# Designing a nanobody against a Giardia THUMP domain-containing protein

Target, a THUMP domain-containing protein from Giardia intestinalis: MGKRWVHGRRRMQETGSSEKVPDGCNGILVTSACLDSRTVTKSVVRVLHDYVPAFSLLREECATLEDELAALTQDKGRLVAVPTGVRGFIFVGWARDPRYPDANTVVDCLRKALAEERSFYQVSRIYPVLVTSGFRTTEIHRGTNRVVSVYLGALENADSSIKDLYTKERPLLIKVSASVRHNTSCDVGVVEREVSNAALAAAQALGWHVSIMPAGSDAFLIINVCKTTTYYTMRGDDCKVSYAAVVSQ

Starting nanobody, numbered sequentially along its chain: QVQLQESGGGLVQAGGSLRLSCTTSGLTSSTYNFSWFRQAPGEEREFVGAIYAYSGSTDYADSVKGRFTISRDNAKNTFYLQMNSLKTEDTAVYYCAAAPVGFSARRRIPSYWGQGTQVTVSS

In silico complex, binder last:
Amino acid sequence: MGKRWVHGRRRMQETGSSEKVPDGCNGILVTSACLDSRTVTKSVVRVLHDYVPAFSLLREECATLEDELAALTQDKGRLVAVPTGVRGFIFVGWARDPRYPDANTVVDCLRKALAEERSFYQVSRIYPVLVTSGFRTTEIHRGTNRVVSVYLGALENADSSIKDLYTKERPLLIKVSASVRHNTSCDVGVVEREVSNAALAAAQALGWHVSIMPAGSDAFLIINVCKTTTYYTMRGDDCKVSYAAVVSQ
Amino acid sequence: QVQLQESGGGLVQAGGSLRLSCTTSGLTSSTYNFSWFRQAPGEEREFVGAIYAYSGSTDYADSVKGRFTISRDNAKNTFYLQMNSLKTEDTAVYYCAAAPVGFSARRRIPSYWGQGTQVTVSS
């Protein structure tokens, strides 16, 4: 869907151009030291097909242009690689569909690939992206509300009593971290403050007892701003990739 | 009520092998990641390894990688820790734990825990 630049970067601000990851997407954001983003993108897509059971049938079904057009009209679930506009940052998304696992589950599947696949050689982080949005304050508030709702909702769906583990005296501890690349209109400290405030409000509205803490966290709310798109990650770890397993192969 | 019960602990000589079992009840195995932790006297619980619900993928602490293997039998609601080439520093109480998908299997964040089983490795 969006594997190529269609317009120059100086025109993105005017239109929400085809170079921009759409709002409301889910997928994975992968960081790599490799300068050839096309090679890394191909490797990430292949690994997703090979290691995520729900994705394995997609390669076999998309053999022709006719199959690709049918998938667009029937929402058959396709991996879509979209440029982030930042070298070494690759986004691969898929449809929000009950047939497909959420981004957190997908990242768990990739742990086996880290142990087995040389194509992951220079990957440093794999972020499960639950939501995307624009980068302005109102968009970040809405995106933060969405990612917190998606994460806490998924926990409640998996275990309707999980919320009871957290009280006013022992809240769910959330660490917020942000990074901003290729956007001079966006201050990382402001993003972290706005995300922290929005996350507290969202969780409280859902009846959760939470607190924002710099350390000792139960959950990590990680925000990556790449040019005009904000990628929202929420999960139980900091998404670092351990190269010890990869090197030993 | 979610319950986890470890078994299979005991005394074994260094270089030996032991298999621990964790029997689960009151949870849906497809929505939980399962992990093993251990705790030596006077130390904090440390992560040993995990098995992830959706893919069946496994993850191990560096100190046990290559020696320990985690597996599961969904029909028996049981998870296993096969421990080979045991060392005296592997002596600890071993705990199984379950956390919903979306929580980290590697951290000691509150989840459902078993009561523990003692493993003692003698020289």

Every structure and binding effect described here comes from computer prediction, not from laboratory measurement.

## The middle of CDR3

Problem: The starting nanobody cannot be placed reliably on the target, so S104 in its CDR3 loop has no known partner. Should S104L go into the next round of design?

Solution: No; it is predicted to undermine binding. The variant's placement is just as uncertain, so no contact explains the decline. The starting design remains the reference, the best design so far.

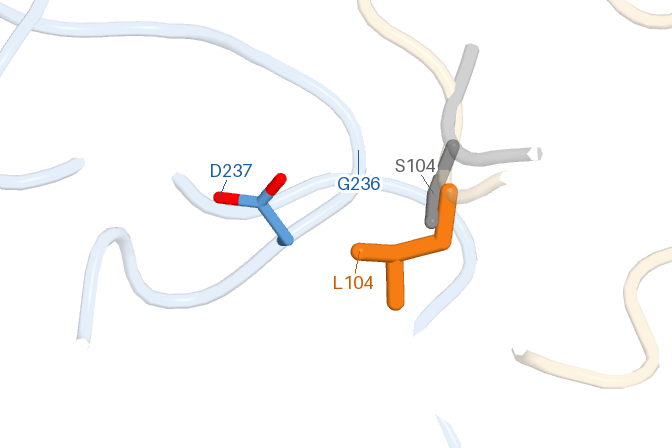
Binder mutation S104L near target G236 and D237, with the old side chain in gray, the new one in orange and target residues in blue. Dashes in these pictures mark polar contacts in a single prediction; the text follows the consensus of the predictions, so the two can differ.

Problem: The binder's neighboring F103 also has no established contacts. Would dropping F103L mean missing a better binder?

Solution: Yes; it is predicted to bind better and becomes the reference. The nanobody now settles into a credible pose, with L103 against target L155 and I162. Leucine probably fits this hydrophobic helical surface more easily than a rigid aromatic ring does.

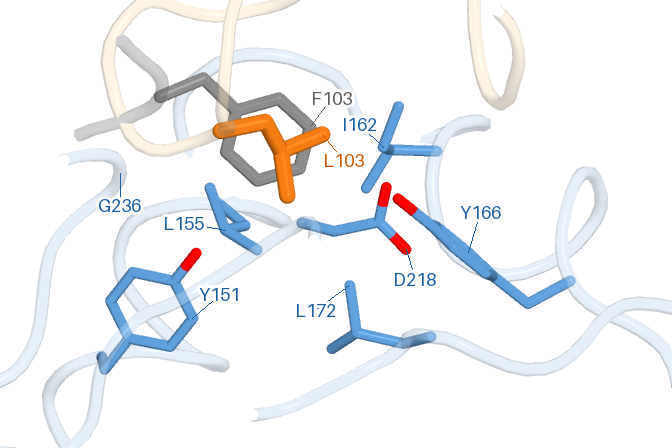
Binder mutation F103L among target Y151, L155, I162 and Y166.

Problem: The backbone of binder G102 hydrogen-bonds to target Y151 and to the backbone of target G236. Does G102P improve on the reference?

Solution: No, predicted binding declines, and G102 stays. The pose becomes uncertain. Proline lacks a backbone NH and restricts the chain's shape, so it plausibly disrupts an arrangement that small, flexible glycine allows.

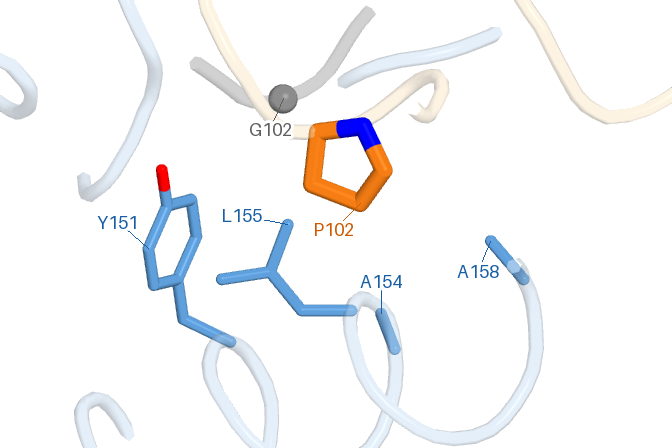
Binder mutation G102P beside target Y151, A154, L155 and A158.

## CDR1 and the middle of CDR3

Problem: In the binder's CDR1, Y32 hydrogen-bonds to target D159. Is the Y32D variant a stronger or weaker binder than the reference?

Solution: Weaker, by prediction, so Y32 is kept. No dependable pose emerges. Aspartate probably lacks both the reach and the hydrogen-bond donor of tyrosine, and it would bring a negative charge toward an acidic partner.

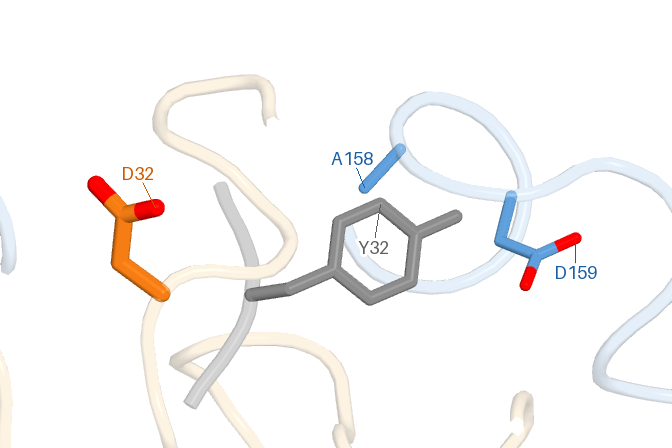
Binder mutation Y32D near target A158 and D159.

Problem: Binder L103 rests against target L155 and I162. After L103Y, is binding up, down or flat?

Solution: Down in the prediction, and leucine stays. The nanobody again has no clear position. With both phenylalanine and tyrosine trailing leucine, the site seems poorly shaped for an aromatic ring.

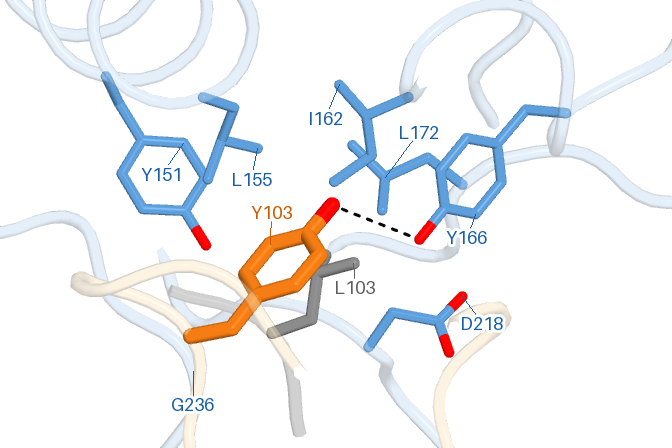
Binder mutation L103Y among target Y151, L155, I162 and Y166.

Problem: Binder G102 reaches target Y151 and G236 through its backbone alone. What does G102D do to binding?

Solution: It greatly weakens predicted binding and is discarded. The complex can no longer be modelled with confidence. Aspartate keeps the NH that proline lacks, so the shared problem is probably the added bulk or the loss of glycine's flexibility. Negative charge near target D218 may make matters worse.

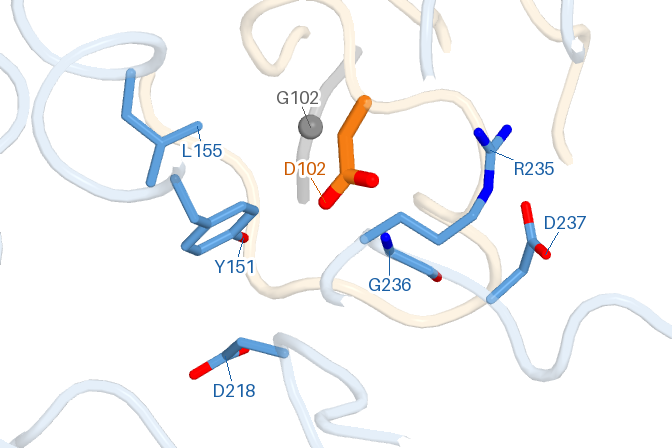
Binder mutation G102D, with the variant laid onto the earlier design's pose, near target Y151, D218, G236 and D237.

Problem: L103S puts a small polar residue where the binder's leucine meets target L155 and I162. Should it go into the next round?

Solution: No; it is expected to undermine binding. The pose is again unresolved. Serine is probably too short and polar to cover this patch, which seems to prefer a medium-sized aliphatic side chain.

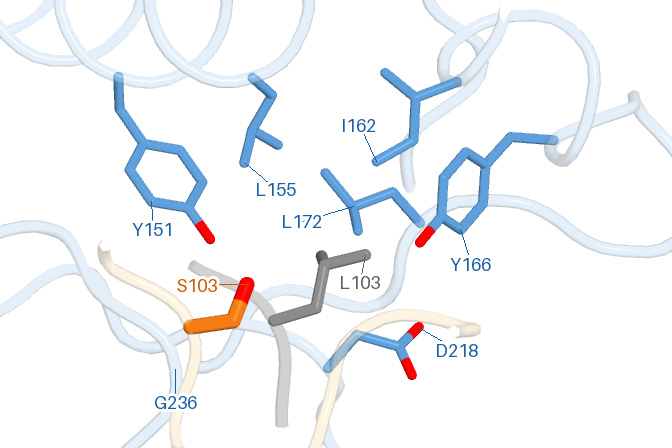
Binder mutation L103S among target Y151, L155, I162 and Y166.

Problem: In the reference, binder S104 hydrogen-bonds backbone to backbone with target D218. Would leaving out S104D cost us a better binder?

Solution: No, leave it out; predicted binding declines. The variant finds no convincing placement. Repulsion from target D218 is possible, but aspartate is also larger than serine, and size may matter where backbones approach so closely.

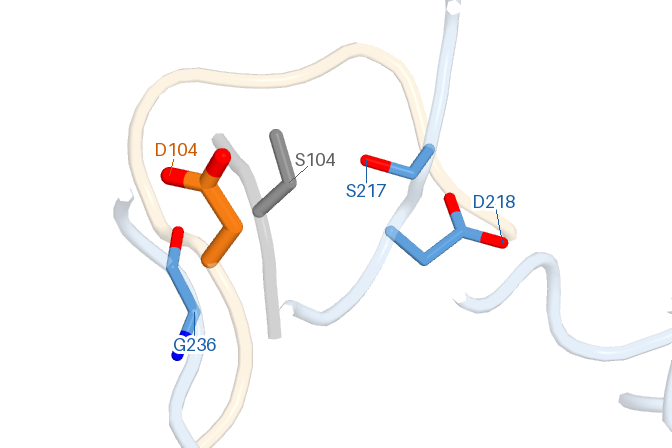
Binder mutation S104D beside target S217, D218 and G236.

Problem: S104L comes up again, now alongside L103, with the binder's serine bonded to the backbone of target D218. Does it improve binding in this setting?

Solution: No, predicted binding falls sharply, and serine stays. The well-defined pose disappears. Leucine is uncharged, so this result suggests crowding or a need for serine's hydroxyl.

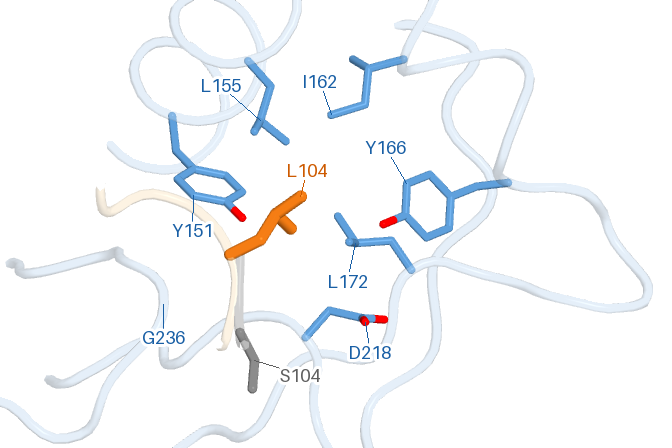
Binder mutation S104L, with target Y151, L155, D218 and G236 among the residues drawn.

Problem: S104R places a positive charge on the binder residue that pairs with the backbone of target D218. Is this variant stronger or weaker than the reference?

Solution: It is predicted to be weaker and is set aside. Its position on the target is uncertain too. Acidic, hydrophobic and basic replacements all trail serine and all are larger, so limited room is the simplest inference.

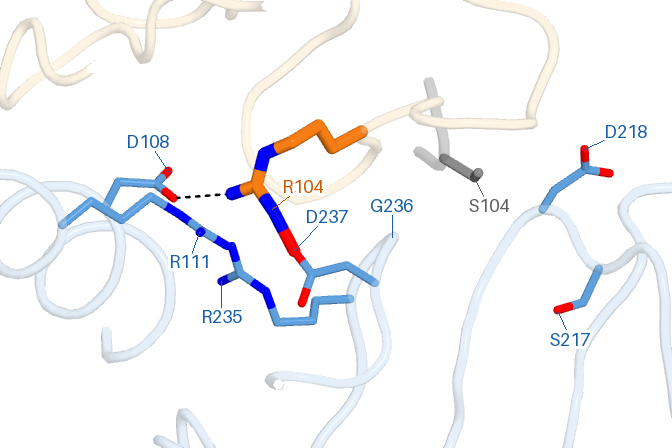
Binder mutation S104R near target S217, D218, R235, G236 and D237.

## Farther along CDR3

Problem: Binder I109 lies against R170 in a target loop. After I109N, is binding up, down or flat?

Solution: Up, as modelled, and this variant becomes the reference. N109 hydrogen-bonds to target R170 and D218. An amide can both accept and donate hydrogen bonds, which likely suits these charged neighbors better than isoleucine's hydrocarbon. Meanwhile, binder Y112 trades its packing against target D159 for contact with target L165.

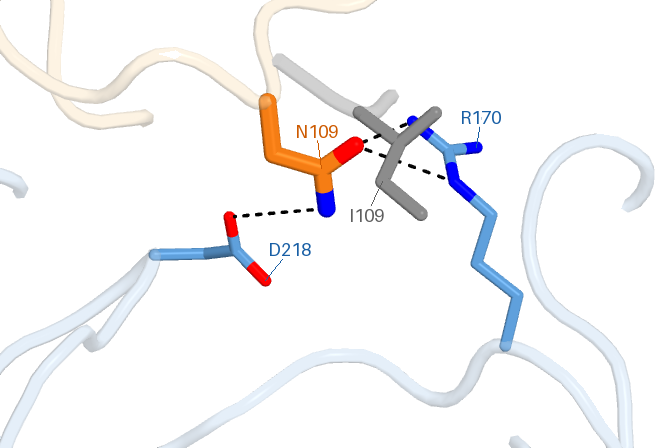
Binder mutation I109N beside target R170 and D218.

Problem: Binder R107 leans on target G216. What does R107S do to binding?

Solution: It greatly strengthens predicted binding and is carried forward. S107 hydrogen-bonds to target D218. Elsewhere, binder N109 gains hydrogen bonds with the backbone of target L165 and, through its own backbone, with target Y166. Binder S111 now bonds to target D159.

There are losses too: binder S104 gives up a hydrogen bond to the target's G236 backbone, and binder Y112 loses its bond to target D159 and its contact with L165. On balance, a short polar side chain seems to seat the loop better than a long arginine, even beside an acidic residue.

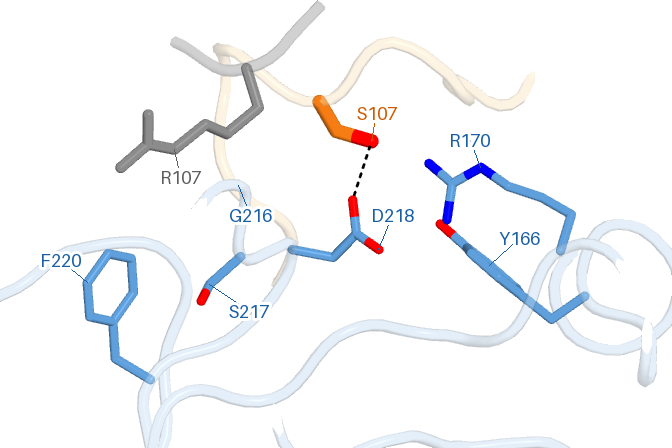
Binder mutation R107S near target R170, G216, S217 and D218.

Problem: Binder S111 hydrogen-bonds to target D159. Should S111D go into the next round?

Solution: No; it is predicted to undermine binding severely. D111 sits close to the like charge of target D159, and the pose shifts. Binder L103 loses contact with target I162, and the backbone of binder N109 loses its bond to target Y166. Repulsion between the aspartates is the likely trigger.

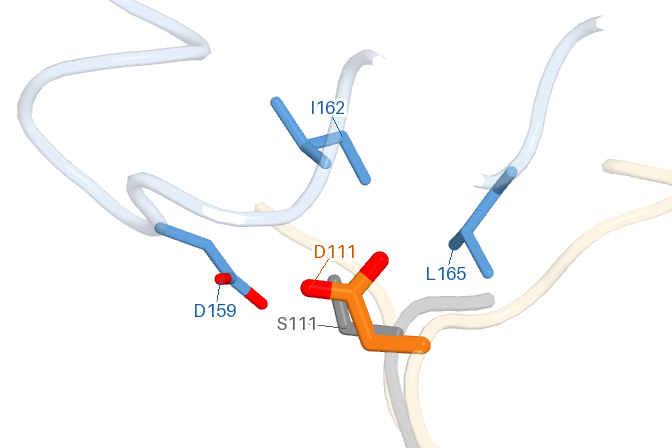
Binder mutation S111D near target D159, I162 and L165.

Problem: S107A removes the hydroxyl from the binder serine that hydrogen-bonds to target D218. Would dropping this variant mean missing a better binder?

Solution: No, drop it; computed binding declines. A107 still touches target D218, but the hydrogen bond is gone. Since alanine is also small, serine's advantage appears to depend at least partly on its hydroxyl.

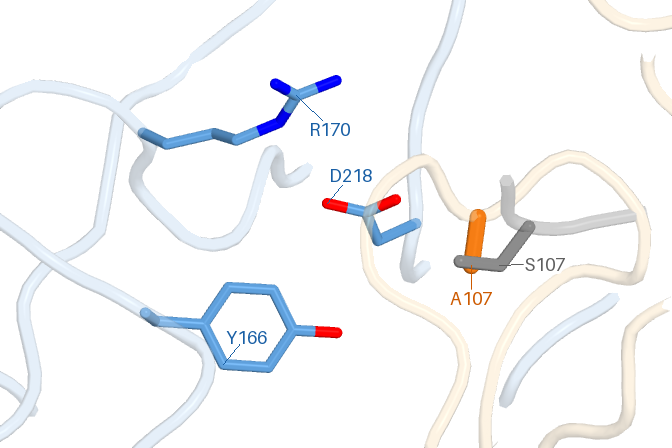
Binder mutation S107A near target Y166, R170 and D218.

Problem: S111P puts a proline in place of the binder serine bonded to target D159. Is binding improved over the reference?

Solution: Yes, predicted binding improves, giving a new reference. P111 nestles against target I162. Binder Y112 regains its hydrogen bond to target D159 and its contact with L165, while binder S107 fits closely against target D218. In exchange, binder L103 leaves target I162, and binder N109 loses its bonds to target L165 and Y166.

Proline probably supplies a compact nonpolar surface and may stiffen the loop, while Y112 takes over the bond to target D159. The same residue that is unfavorable at binder position 102 thus helps in different surroundings.

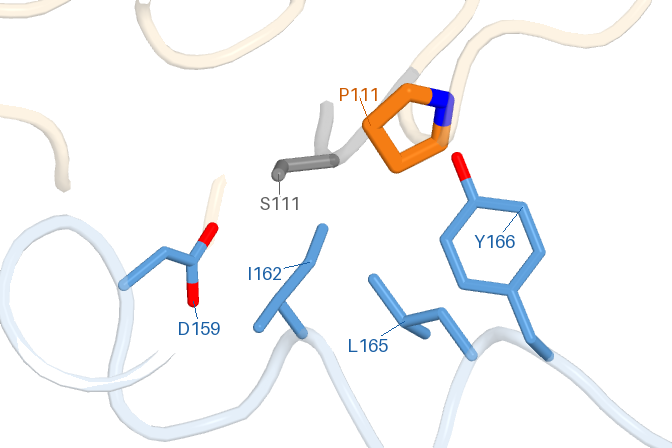
Binder mutation S111P near target D159, I162, L165 and Y166.

## CDR1 and CDR3 around the target's loops

Problem: Binder Y32 both hydrogen-bonds to target D159 and rests against it. Is the Y32S variant stronger or weaker than the reference?

Solution: Weaker in the model, so tyrosine stays. S32 makes no lasting contact with the target. Serine has a hydroxyl and no charge, yet it trails tyrosine as aspartate does, suggesting that the ring's reach and surface matter.

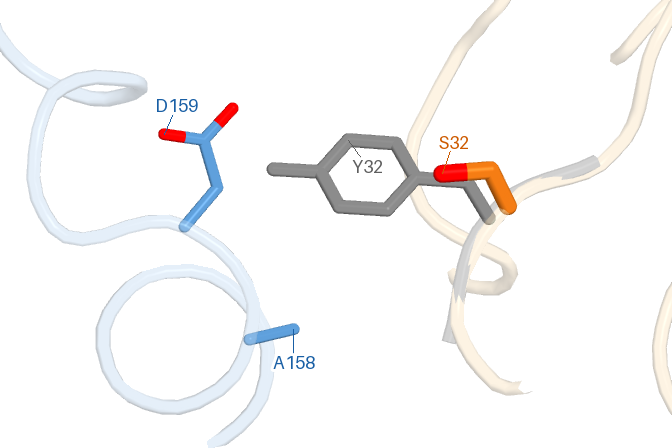
Binder mutation Y32S near target A158 and D159.

Problem: R106, in the binder's CDR3, has no consistent partner on the target. After R106F, is binding up, down or flat?

Solution: Down, according to the prediction, and arginine stays. F106 meets target R111 and V246, and the pose shifts. Binder N33 gains a hydrogen bond to target D108, while binder Y52 touches that same aspartate and bonds to target R111. However, binder S104 and S107 lose their hydrogen bonds to target D218, and S104 no longer rests against it. The new contacts apparently cannot make up for that lost grip.

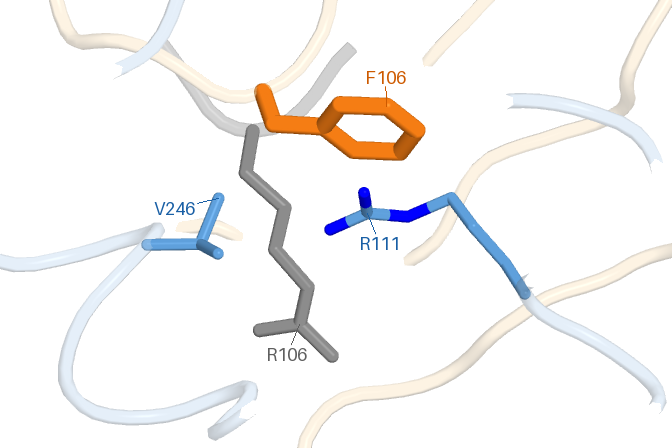
Binder mutation R106F, with the old binder laid onto the new pose, near target R111 and V246.

## What this target wants from a binder

The best design overall carries F103L/R107S/I109N/S111P. It is predicted to bind far better than the starting nanobody, and its interface is modelled with confidence.

Final sequence: QVQLQESGGGLVQAGGSLRLSCTTSGLTSSTYNFSWFRQAPGEEREFVGAIYAYSGSTDYADSVKGRFTISRDNAKNTFYLQMNSLKTEDTAVYYCAAAPVGLSARSRNPPYWGQGTQVTVSS

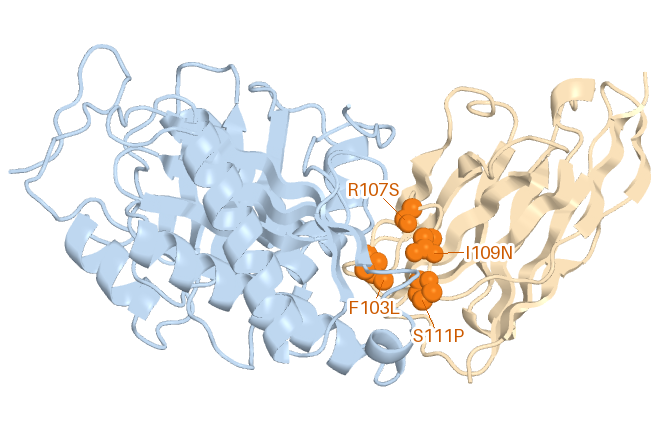
The whole final complex, with the target in pale blue, the binder in pale orange and the side chains that differ from the start as orange spheres.

The predictions favor a CDR3 that brings its backbone close to the target. Binder G102 hydrogen-bonds to target Y151 and G236, and binder S104 pairs with the backbone of target D218. Both positions appear to need their small residues.

At the target's charged loop residues, the predictions favor neutral hydrogen-bonding partners: binder S107 for target D218, binder N109 for target R170, and the long reach of binder Y32 and Y112 for target D159.

On the target's hydrophobic helical surface, they favor nonpolar side chains of modest size, with binder L103 against target L155 and binder P111 against target I162. Binder P100 also touches target I162, and binder Y112 covers target L165. In CDR2, binder Y52 and S57 meet target R111, binder Y54 meets target D108 and binder S55 meets target K112, though these variants do not test what CDR2 prefers.

The predictions argue against bulk at binder positions 102 and 104, an aromatic ring or serine at 103, a short side chain at 32, and negative charge facing target D159. They also disfavor gaining contacts elsewhere at the expense of the hydrogen bonds to target D218.